Design review of a minibinder against a bacterial DUF5655 domain-containing protein

Target sequence: MEFFATTALPASAQDLQRRLTIGELPRWCASIEKVLSDERTSGEIYCVWGTFQVRREDLCNGVRFSLPHCPNALQWTVTTGHQPEPRHTVIHATINRTEQDRDFIDSIRQFVDDWKTGLERHW

Starting binder, 84 residues: NKEAEKYKKELEEALKDIKDEGFIKSARRFLDVIIDWRQGKSKKSKEDYKKRAKAMMLMQPGGEVSEEQLSKVHNFFISVLDDN

In silico complex, binder last:
Amino acid sequence: MEFFATTALPASAQDLQRRLTIGELPRWCASIEKVLSDERTSGEIYCVWGTFQVRREDLCNGVRFSLPHCPNALQWTVTTGHQPEPRHTVIHATINRTEQDRDFIDSIRQFVDDWKTGLERHW
Amino acid sequence: NKEAEKYKKELEEALKDIKDEGFIKSARRFLDVIIDWRQGKSKKSKEDYKKRAKAMMLMQPGGEVSEEQLSKVHNFFISVLDDN
């Protein structure tokens, strides 16, 4: 399953890489309530689904986050520079399921929408 | 607070045979959130917390916590949310 949100955010890939740190995750996404640790490429967060280890990777066009111990393999990217709208930022989340509980699916949509809202309000 | 201590003891009983430390940590933190809500520290609805409880049960590592153990903990959270 894939989930998308977009925003007309004037950000370069380098801006995304500089600002989207593990430690600032609650600023960018309200569904992430607390950062328990930040070691740059790994850390631990408390979010609406519980406490998870998180990984962070730079991409050529932005940043990737993943939950390596999540049974649904939740990961998401925040990227820019995509044609035909290279000045839009794209939030893209995936899970490794083709079907899942409706309330759980709604929680992932809310997570993605929280990223869009956070970027629009705090950038 | 006697109410908070009661709920914490009940949660520890529901968790006693569970070995998954990540799940135990998640459950304890969620109870603190529910206690804060019961004390009026949150404007979110009871229904919002019930959905969150279900979503948390679905994010568990496969096989390390049984469906019976997950159901027991889930039912505990629902009972706290529905308690007067």
């Amino acid at each position: 399953m894939e989930f998308f949100a977009t925003t007309a955010l004037p950000a370069s890939a380098q801006d995304l890489q500089r600002r989207l740190t593990i430690g600032e995750l609650p600023r960018w996404c309200a569904s992430i309530e607390k950062v328990l640790s930040d070691e740059r490429t790994s850390g631990e967060i408390y979010c609406v689904w519980g406490t998870f280890q998180v990984r962070r990777e730079d991409l050529c066009n932005g940043v990737r986050f993943s939950l390596p111990h999540c049974p649904n393999a939740l990961q998401w990217t925040v990227t820019t520079g995509h044609q035909p709208e290279p000045r839009h930022t794209v939030i893209h989340a995936t899970i490794n399921r083709t079907e899942q509980d409706r309330d759980f699916i709604d929680s992932i949509r809310q997570f993605v929408d929280d990223w869009k809202t956070g970027l629009e309000r705090h950038w | 607070n006697k109410e908070a201590e009661k709920y914490k003891k009940e949660l520890e009983e529901a968790l006693k045979d569970i070995k998954d430390e990540g799940f135990i940590k998640s459950a304890r933190r969620f109870l603190d959130v529910i206690i804060d809500w019961r004390q009026g520290k949150s404007k979110k609805s009871k229904e919002d917390y019930k959905k969150r409880a279900k979503a948390m049960m679905l994010m568990q590592p496969g096989g390390e916590v049984s469906e019976e153990q997950l159901s027991k903990v889930h039912n505990f959270f629902i009972s706290v949310l529905d308690d007067n």

The site on the DUF5655 domain-containing protein centred on the V48–G50 loop and the strand residues flanking it, including Y46, T51 and F52. Target E33 and E44 added negative charge on the strand side. On the other side lay loop residues C70, N72 and D101 and a helix carrying D103, F104 and S107.

The starting binder met this surface with two helices. From helix 2, K25 formed a salt bridge with target E44, S26 hydrogen-bonded to the target backbone at T51, and R29 lay against target L36 and Y46. From helix 3, R52 paired with target E33 and K54 with target D101 and D103, while M56, L58 and M59 together covered target W49, F52 and F104.

All structures were computed, and whether each change strengthened or weakened binding was a prediction that no measurement checked. Each step was made on the best design so far and compared with it.

1. The first step combined S26N and M59F, and predicted affinity was much lower. Binder S26 had sat against target G50 while bonding to the T51 backbone, and binder M59 had nestled among target W49, F52, C70 and F104. The mutant could not be placed on the target reliably. Either larger side chain may have crowded a close fit, but the pairing left the cause open, and neither was kept.

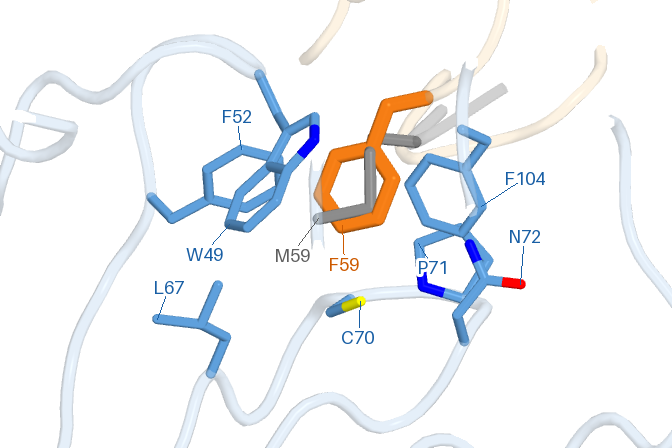
M59F near target W49, F52, C70 and F104, with the old side chain in gray, the new one in orange and target residues in blue. These views use one predicted model apiece and draw its polar contacts as dashes; the discussion ignores those that don't recur across predictions.

2. G22L gave higher predicted affinity and was carried forward. The glycine in binder helix 2 had made no lasting contact, whereas the leucine grazed target T51, and binder K54 gained packing against target D101. So light a touch explained little. Glycine is flexible and a poor helix former, so replacing it may have steadied the helix.

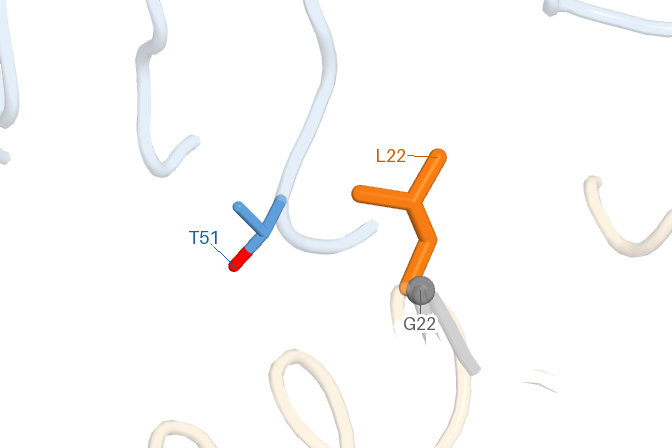
G22L beside target T51.

3. With K25N and R52W together, predicted affinity was far lower. Binder K25 had paired with target E44 and rested on T51. Binder R52 had paired with target E33 and hydrogen-bonded to Y46 and the V48 backbone. No dependable bound arrangement emerged for the mutant, which was dropped. Removing two positive charges that faced acidic residues was a plausible cause, though their shares could not be separated.

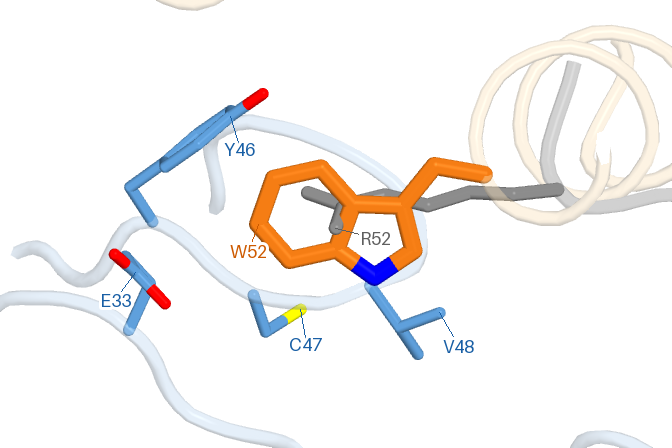
R52W with target E33, Y46, C47 and V48.

4. A55E and M59H came next and left predicted affinity much lower. Binder A55 had lightly touched target W49, F104 and S107, next to the largely hydrophobic patch occupied by binder M59. The modelled complex was too uncertain to show new contacts. A carboxylate near target D103 and a polar ring among aromatic residues could each have been unfavorable. Both mutations were discarded.

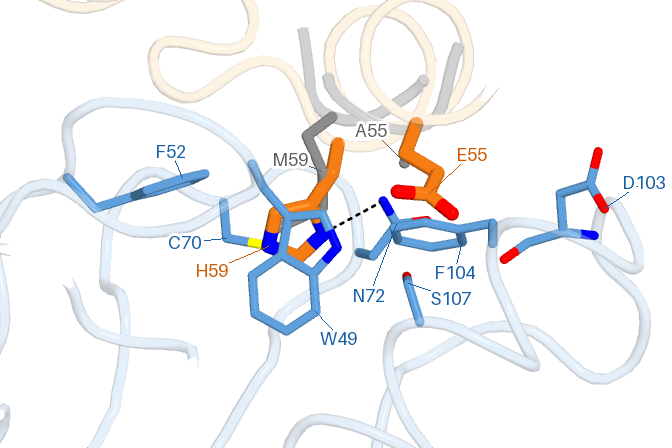
M59H and A55E among target W49, F52, C70, D103, F104 and S107.

5. For A55I alone, predicted affinity was higher. Where alanine had only just reached the target, isoleucine packed against target W49, D103 and F104. The larger nonpolar side chain probably filled space beside the two aromatic rings without bringing a charge to bury. This variant became the best design so far.

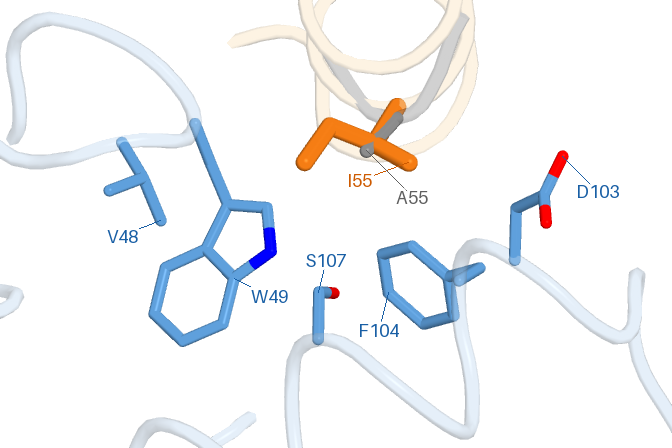
A55I with target V48, W49, D103, F104 and S107.

6. Q60G left predicted affinity about the same. The glutamine, at the end of binder helix 3, had brushed target F52 and P71, and glycine made similarly faint contact with target W49 and F52. The glutamine side chain therefore seemed to contribute little. The mutation was not adopted.

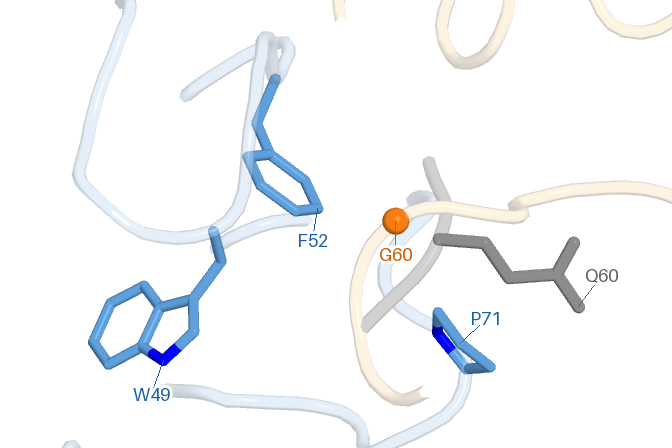
Q60G near target W49, F52 and P71.

7. Pairing S26H with M56W made predicted affinity far lower. Binder S26 had fitted against target G50 and T51, and binder M56 against target W49, but the mutant had no trustworthy placement. Bulky rings may not have fitted so close to the target loop. As in step 1, the serine was replaced alongside another residue, so its own importance stayed uncertain. Neither mutation was retained.

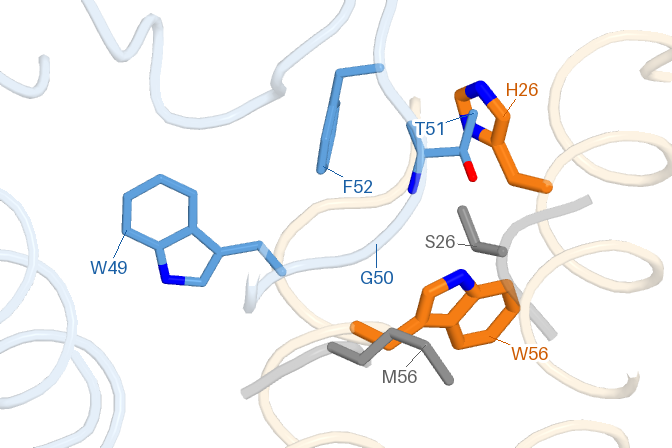
S26H and M56W around target W49, G50, T51 and F52.

8. M56Y and M59R were made together, and predicted affinity came out much lower. The tyrosine kept the contact with target W49, added G50 and hydrogen-bonded to Y46. The arginine bonded to the target W49 backbone and still lay on W49 and F52, but lost methionine's contacts with C70, N72 and F104. Binder K51 and K54 also stopped packing against target D103. The new hydrogen bonds apparently did not repay the lost packing or the cost of a charge in a hydrophobic patch, and the pair was dropped.

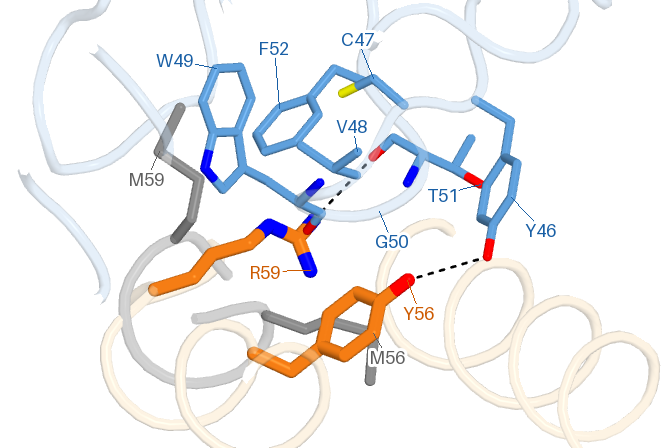
M59R and M56Y with target Y46, W49, G50 and F52.

9. After L22A, predicted affinity was essentially unchanged. Leucine had skimmed target E44, T51, Q53 and H69, while alanine skimmed only T51. Since both residues favor helices, this supported the idea that step 2 owed more to removing glycine than to leucine's reach. The binder kept L22.

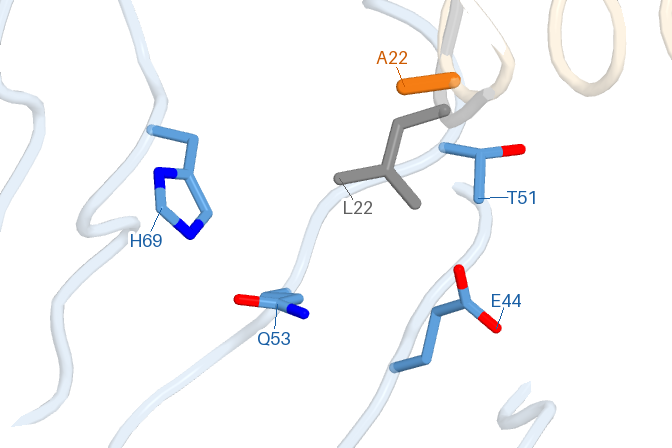
L22A near target E44, T51, Q53 and H69.

10. R29L produced higher predicted affinity and entered the best design so far. Arginine had lain on target L36 and Y46, with its positive charge close to that of target K34. Leucine kept the Y46 contact, and binder S26 gained a hydrogen bond to target T51. Relief of charge repulsion, with nonpolar cover of the tyrosine preserved, was the likely benefit.

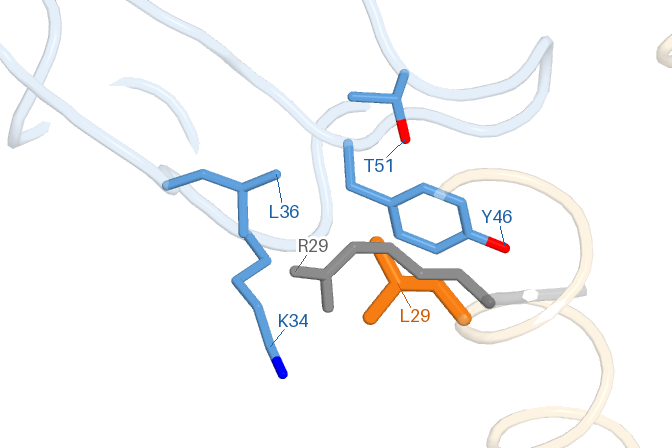
R29L with target K34, L36, Y46 and T51.

11. With R52F as the only mutation, predicted affinity was far lower. Arginine's salt bridge to target E33, hydrogen bond to Y46 and packing against V48 all disappeared, and phenylalanine found no stable partner. Binder F30 also lost its backbone hydrogen bond to target Y46, and binder M56 its contact with target W49. The arginine, which was retained, thus appeared to help seat its neighbours as well as making its own polar bonds.

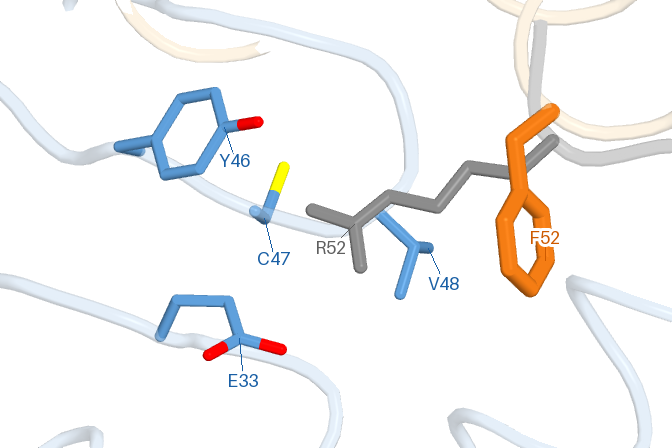
R52F beside target E33, Y46, C47 and V48.

12. L58F made no appreciable difference to predicted affinity. Leucine had rested against target D101, and phenylalanine rested against target Q100 instead. Trading one contact on this polar loop for another seemed to offer the ring no advantage, and the binder kept L58.

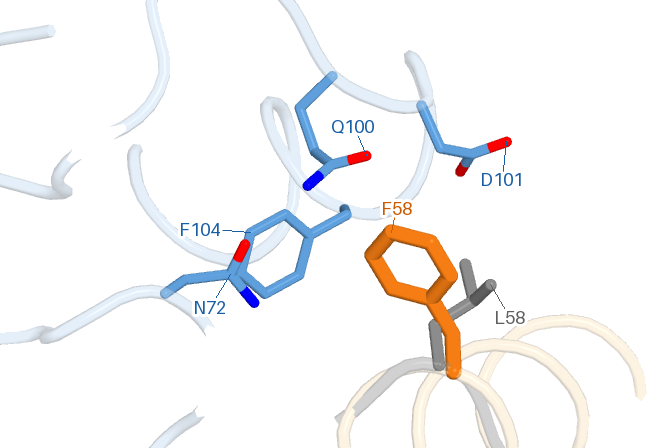
L58F near target N72, Q100, D101 and F104.

13. Predicted affinity was higher with P61K, which was carried forward. The proline, in the loop after binder helix 3, had touched target F52, whereas the lysine used its backbone to hydrogen-bond to target R97. Binder I55 gained contact with target S107, binder L58 with target F104, and the binder M59 backbone bonded to target N72. In exchange, binder S26 lost a hydrogen bond to target T51 and binder R52 its packing on target V48. Releasing proline's backbone constraint may have let helix 3 settle more closely.

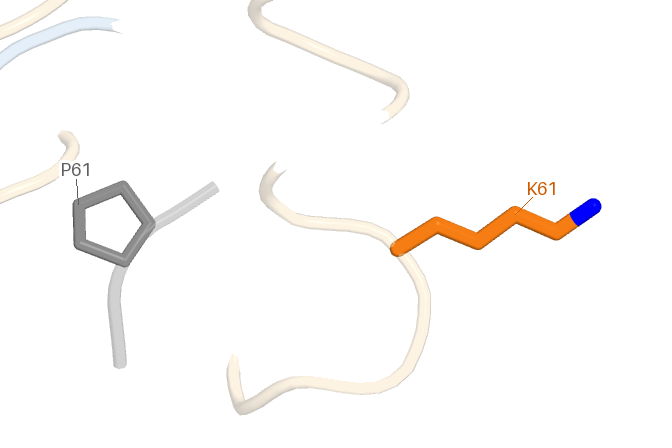
P61K, with the old binder laid onto the new pose and no target residue close enough to be drawn.

14. K54G kept predicted affinity roughly level. The lysine had formed salt bridges with target D101 and D103, and glycine made no persistent contact, so the contacts did not explain the result. Salt bridges exposed to water often add little net stability, which may have applied here. The mutation was not taken up.

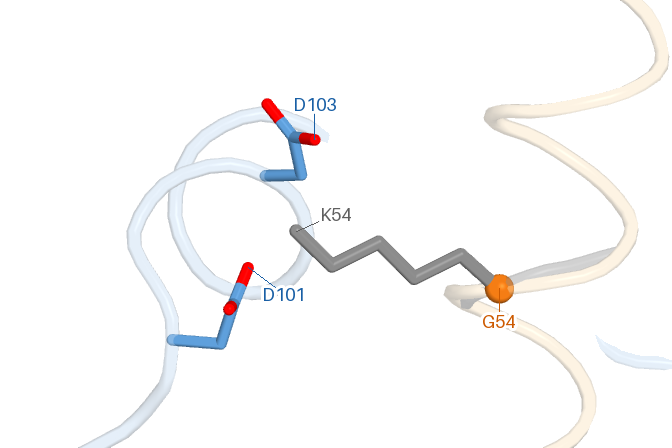
K54G with target D101 and D103.

15. The charge reversal K61E left predicted affinity about where it was. Glutamate made the same backbone hydrogen bond to target R97 as lysine had. This suggested that the gain in step 13 came from the backbone, with side-chain charge mattering little. K61 stayed in the binder.

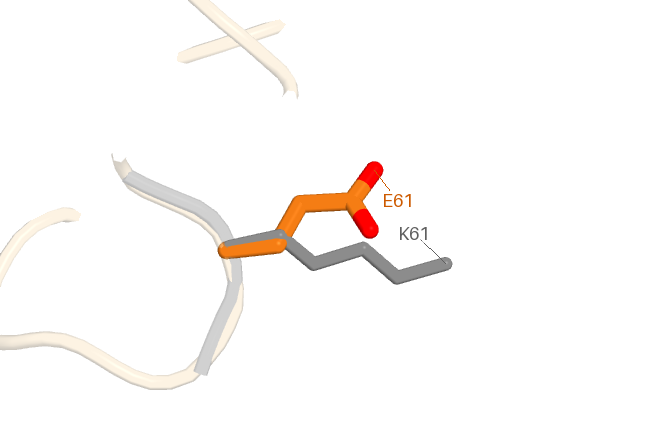
K61E, with no target residue near enough to be drawn.

16. I55H gave lower predicted affinity. Isoleucine had contacted target V48, W49, D103, F104 and S107. Histidine hydrogen-bonded to D103 but packed only against that residue and F104. In line with step 5, broad nonpolar contact seemed to be worth more here than an added polar bond, and isoleucine was kept.

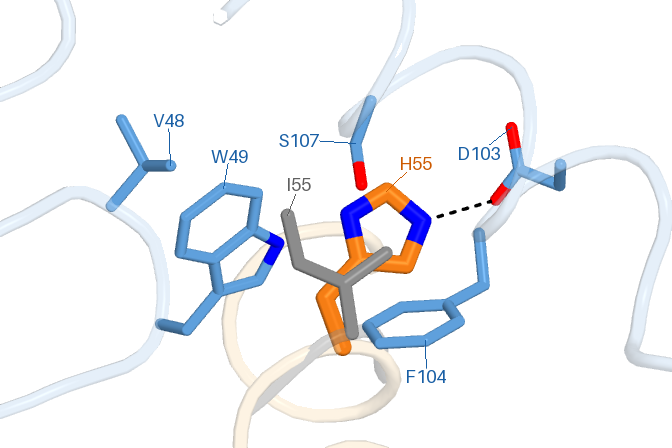
I55H among target V48, W49, D103, F104 and S107.

17. When A4S and Q60W were combined, predicted affinity was higher, and both were carried forward. Binder position 4, in helix 1, had no steady contact with the target before or after. At position 60, tryptophan replaced glutamine's glancing contacts with packing against target F52 and a hydrogen bond to the target W49 backbone. Binder L22 also settled onto target T51. Tryptophan, offering both a broad ring and a hydrogen-bond donor, was the likelier contributor, but neither mutation was tested alone.

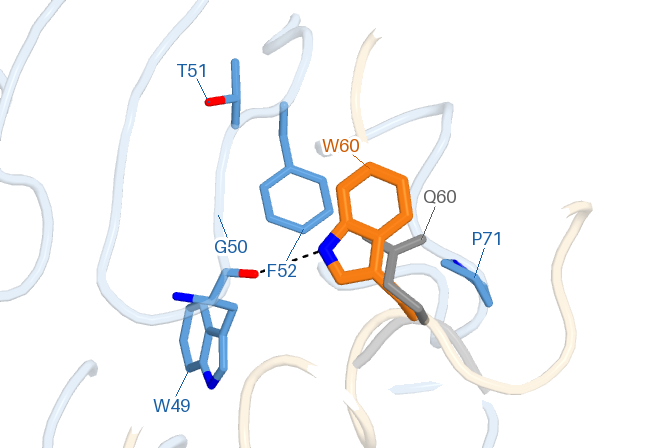
Q60W with target W49, G50, T51, F52 and P71.

18. L29S with R52I resulted in lower predicted affinity, and the pair was set aside. Serine still touched target Y46, as leucine had. Isoleucine lost arginine's bonds to target E33 and Y46 and only grazed V48, while binder I55 lost contact with target S107. Step 11 made the missing arginine a reasonable suspect, although the smaller side chain at binder position 29 could also have contributed.

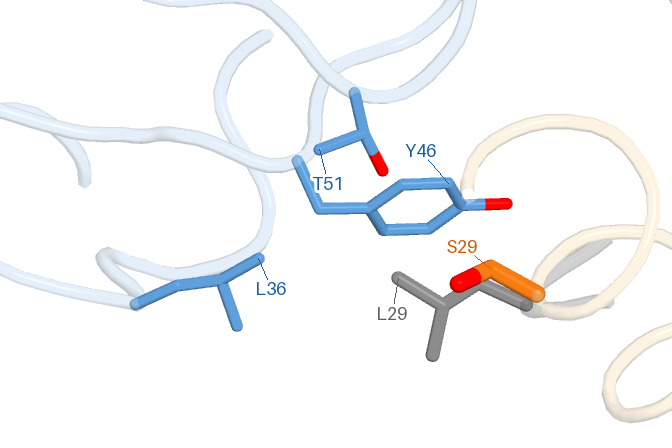
L29S near target L36, Y46 and T51.

19. With V33L, predicted affinity was about the same. Both side chains reached from binder helix 2 to target Y46. Binder R52 regained its packing on target V48 and its hydrogen bond to that residue's backbone, but these extra contacts brought no evident benefit. The mutation was not kept.

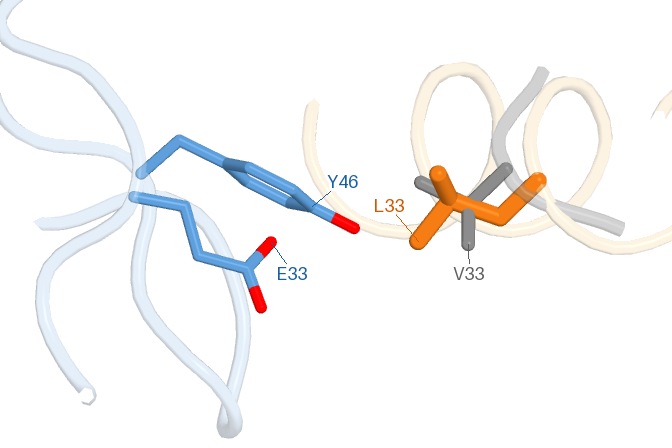
V33L beside target E33 and Y46.

The best design overall came from step 17 and carried A4S, G22L, R29L, A55I, Q60W and P61K. Its predicted affinity was much higher than that of the starting binder, and its interface was modelled with confidence.

Final sequence: NKESEKYKKELEEALKDIKDELFIKSARLFLDVIIDWRQGKSKKSKEDYKKRAKIMMLMWKGGEVSEEQLSKVHNFFISVLDDN

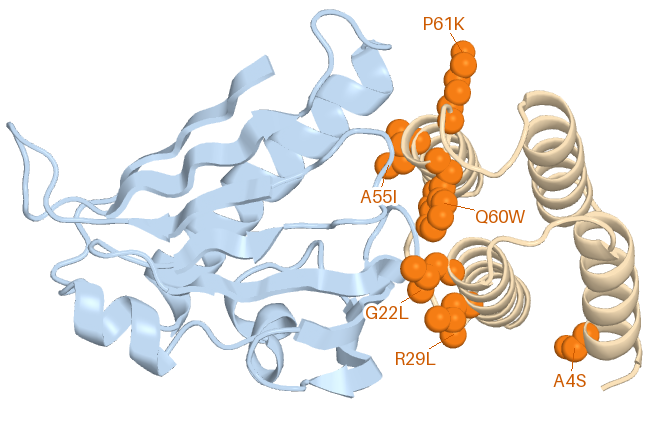
The whole final complex, with the target in pale blue, the binder in pale orange and the side chains that differ from the start as orange spheres.

The predictions favored a binder that presented a hydrophobic face to target W49, F52 and F104, with a polar anchor beside it. The clearest preferences were for a branched nonpolar residue, isoleucine, at binder position 55, and for arginine at 52 to engage target E33 and Y46. Flexible methionines at binder positions 56 and 59 and tryptophan at 60 completed that face, although the support for them came from paired mutations.

On binder helix 2, the predictions favored an uncharged leucine at 29 against target Y46, and a helix-forming residue in place of glycine at 22. They were also consistent with keeping binder K25 opposite target E44 and the small S26 against target G50, though neither was changed alone. At binder position 61, either charge served in place of proline, with the backbone bonding to target R97. Binder positions 33, 54 and 58 each tolerated the one substitution tried.

The predictions disfavored a hydrophobic replacement for binder R52, a positive charge near target K34, and a polar side chain at binder position 55. Every pair that put a bulkier or charged residue at binder position 26, 56 or 59 also had much lower predicted affinity. Around the target's aromatic patch, they favored preserving close nonpolar packing over trading it for new hydrogen bonds.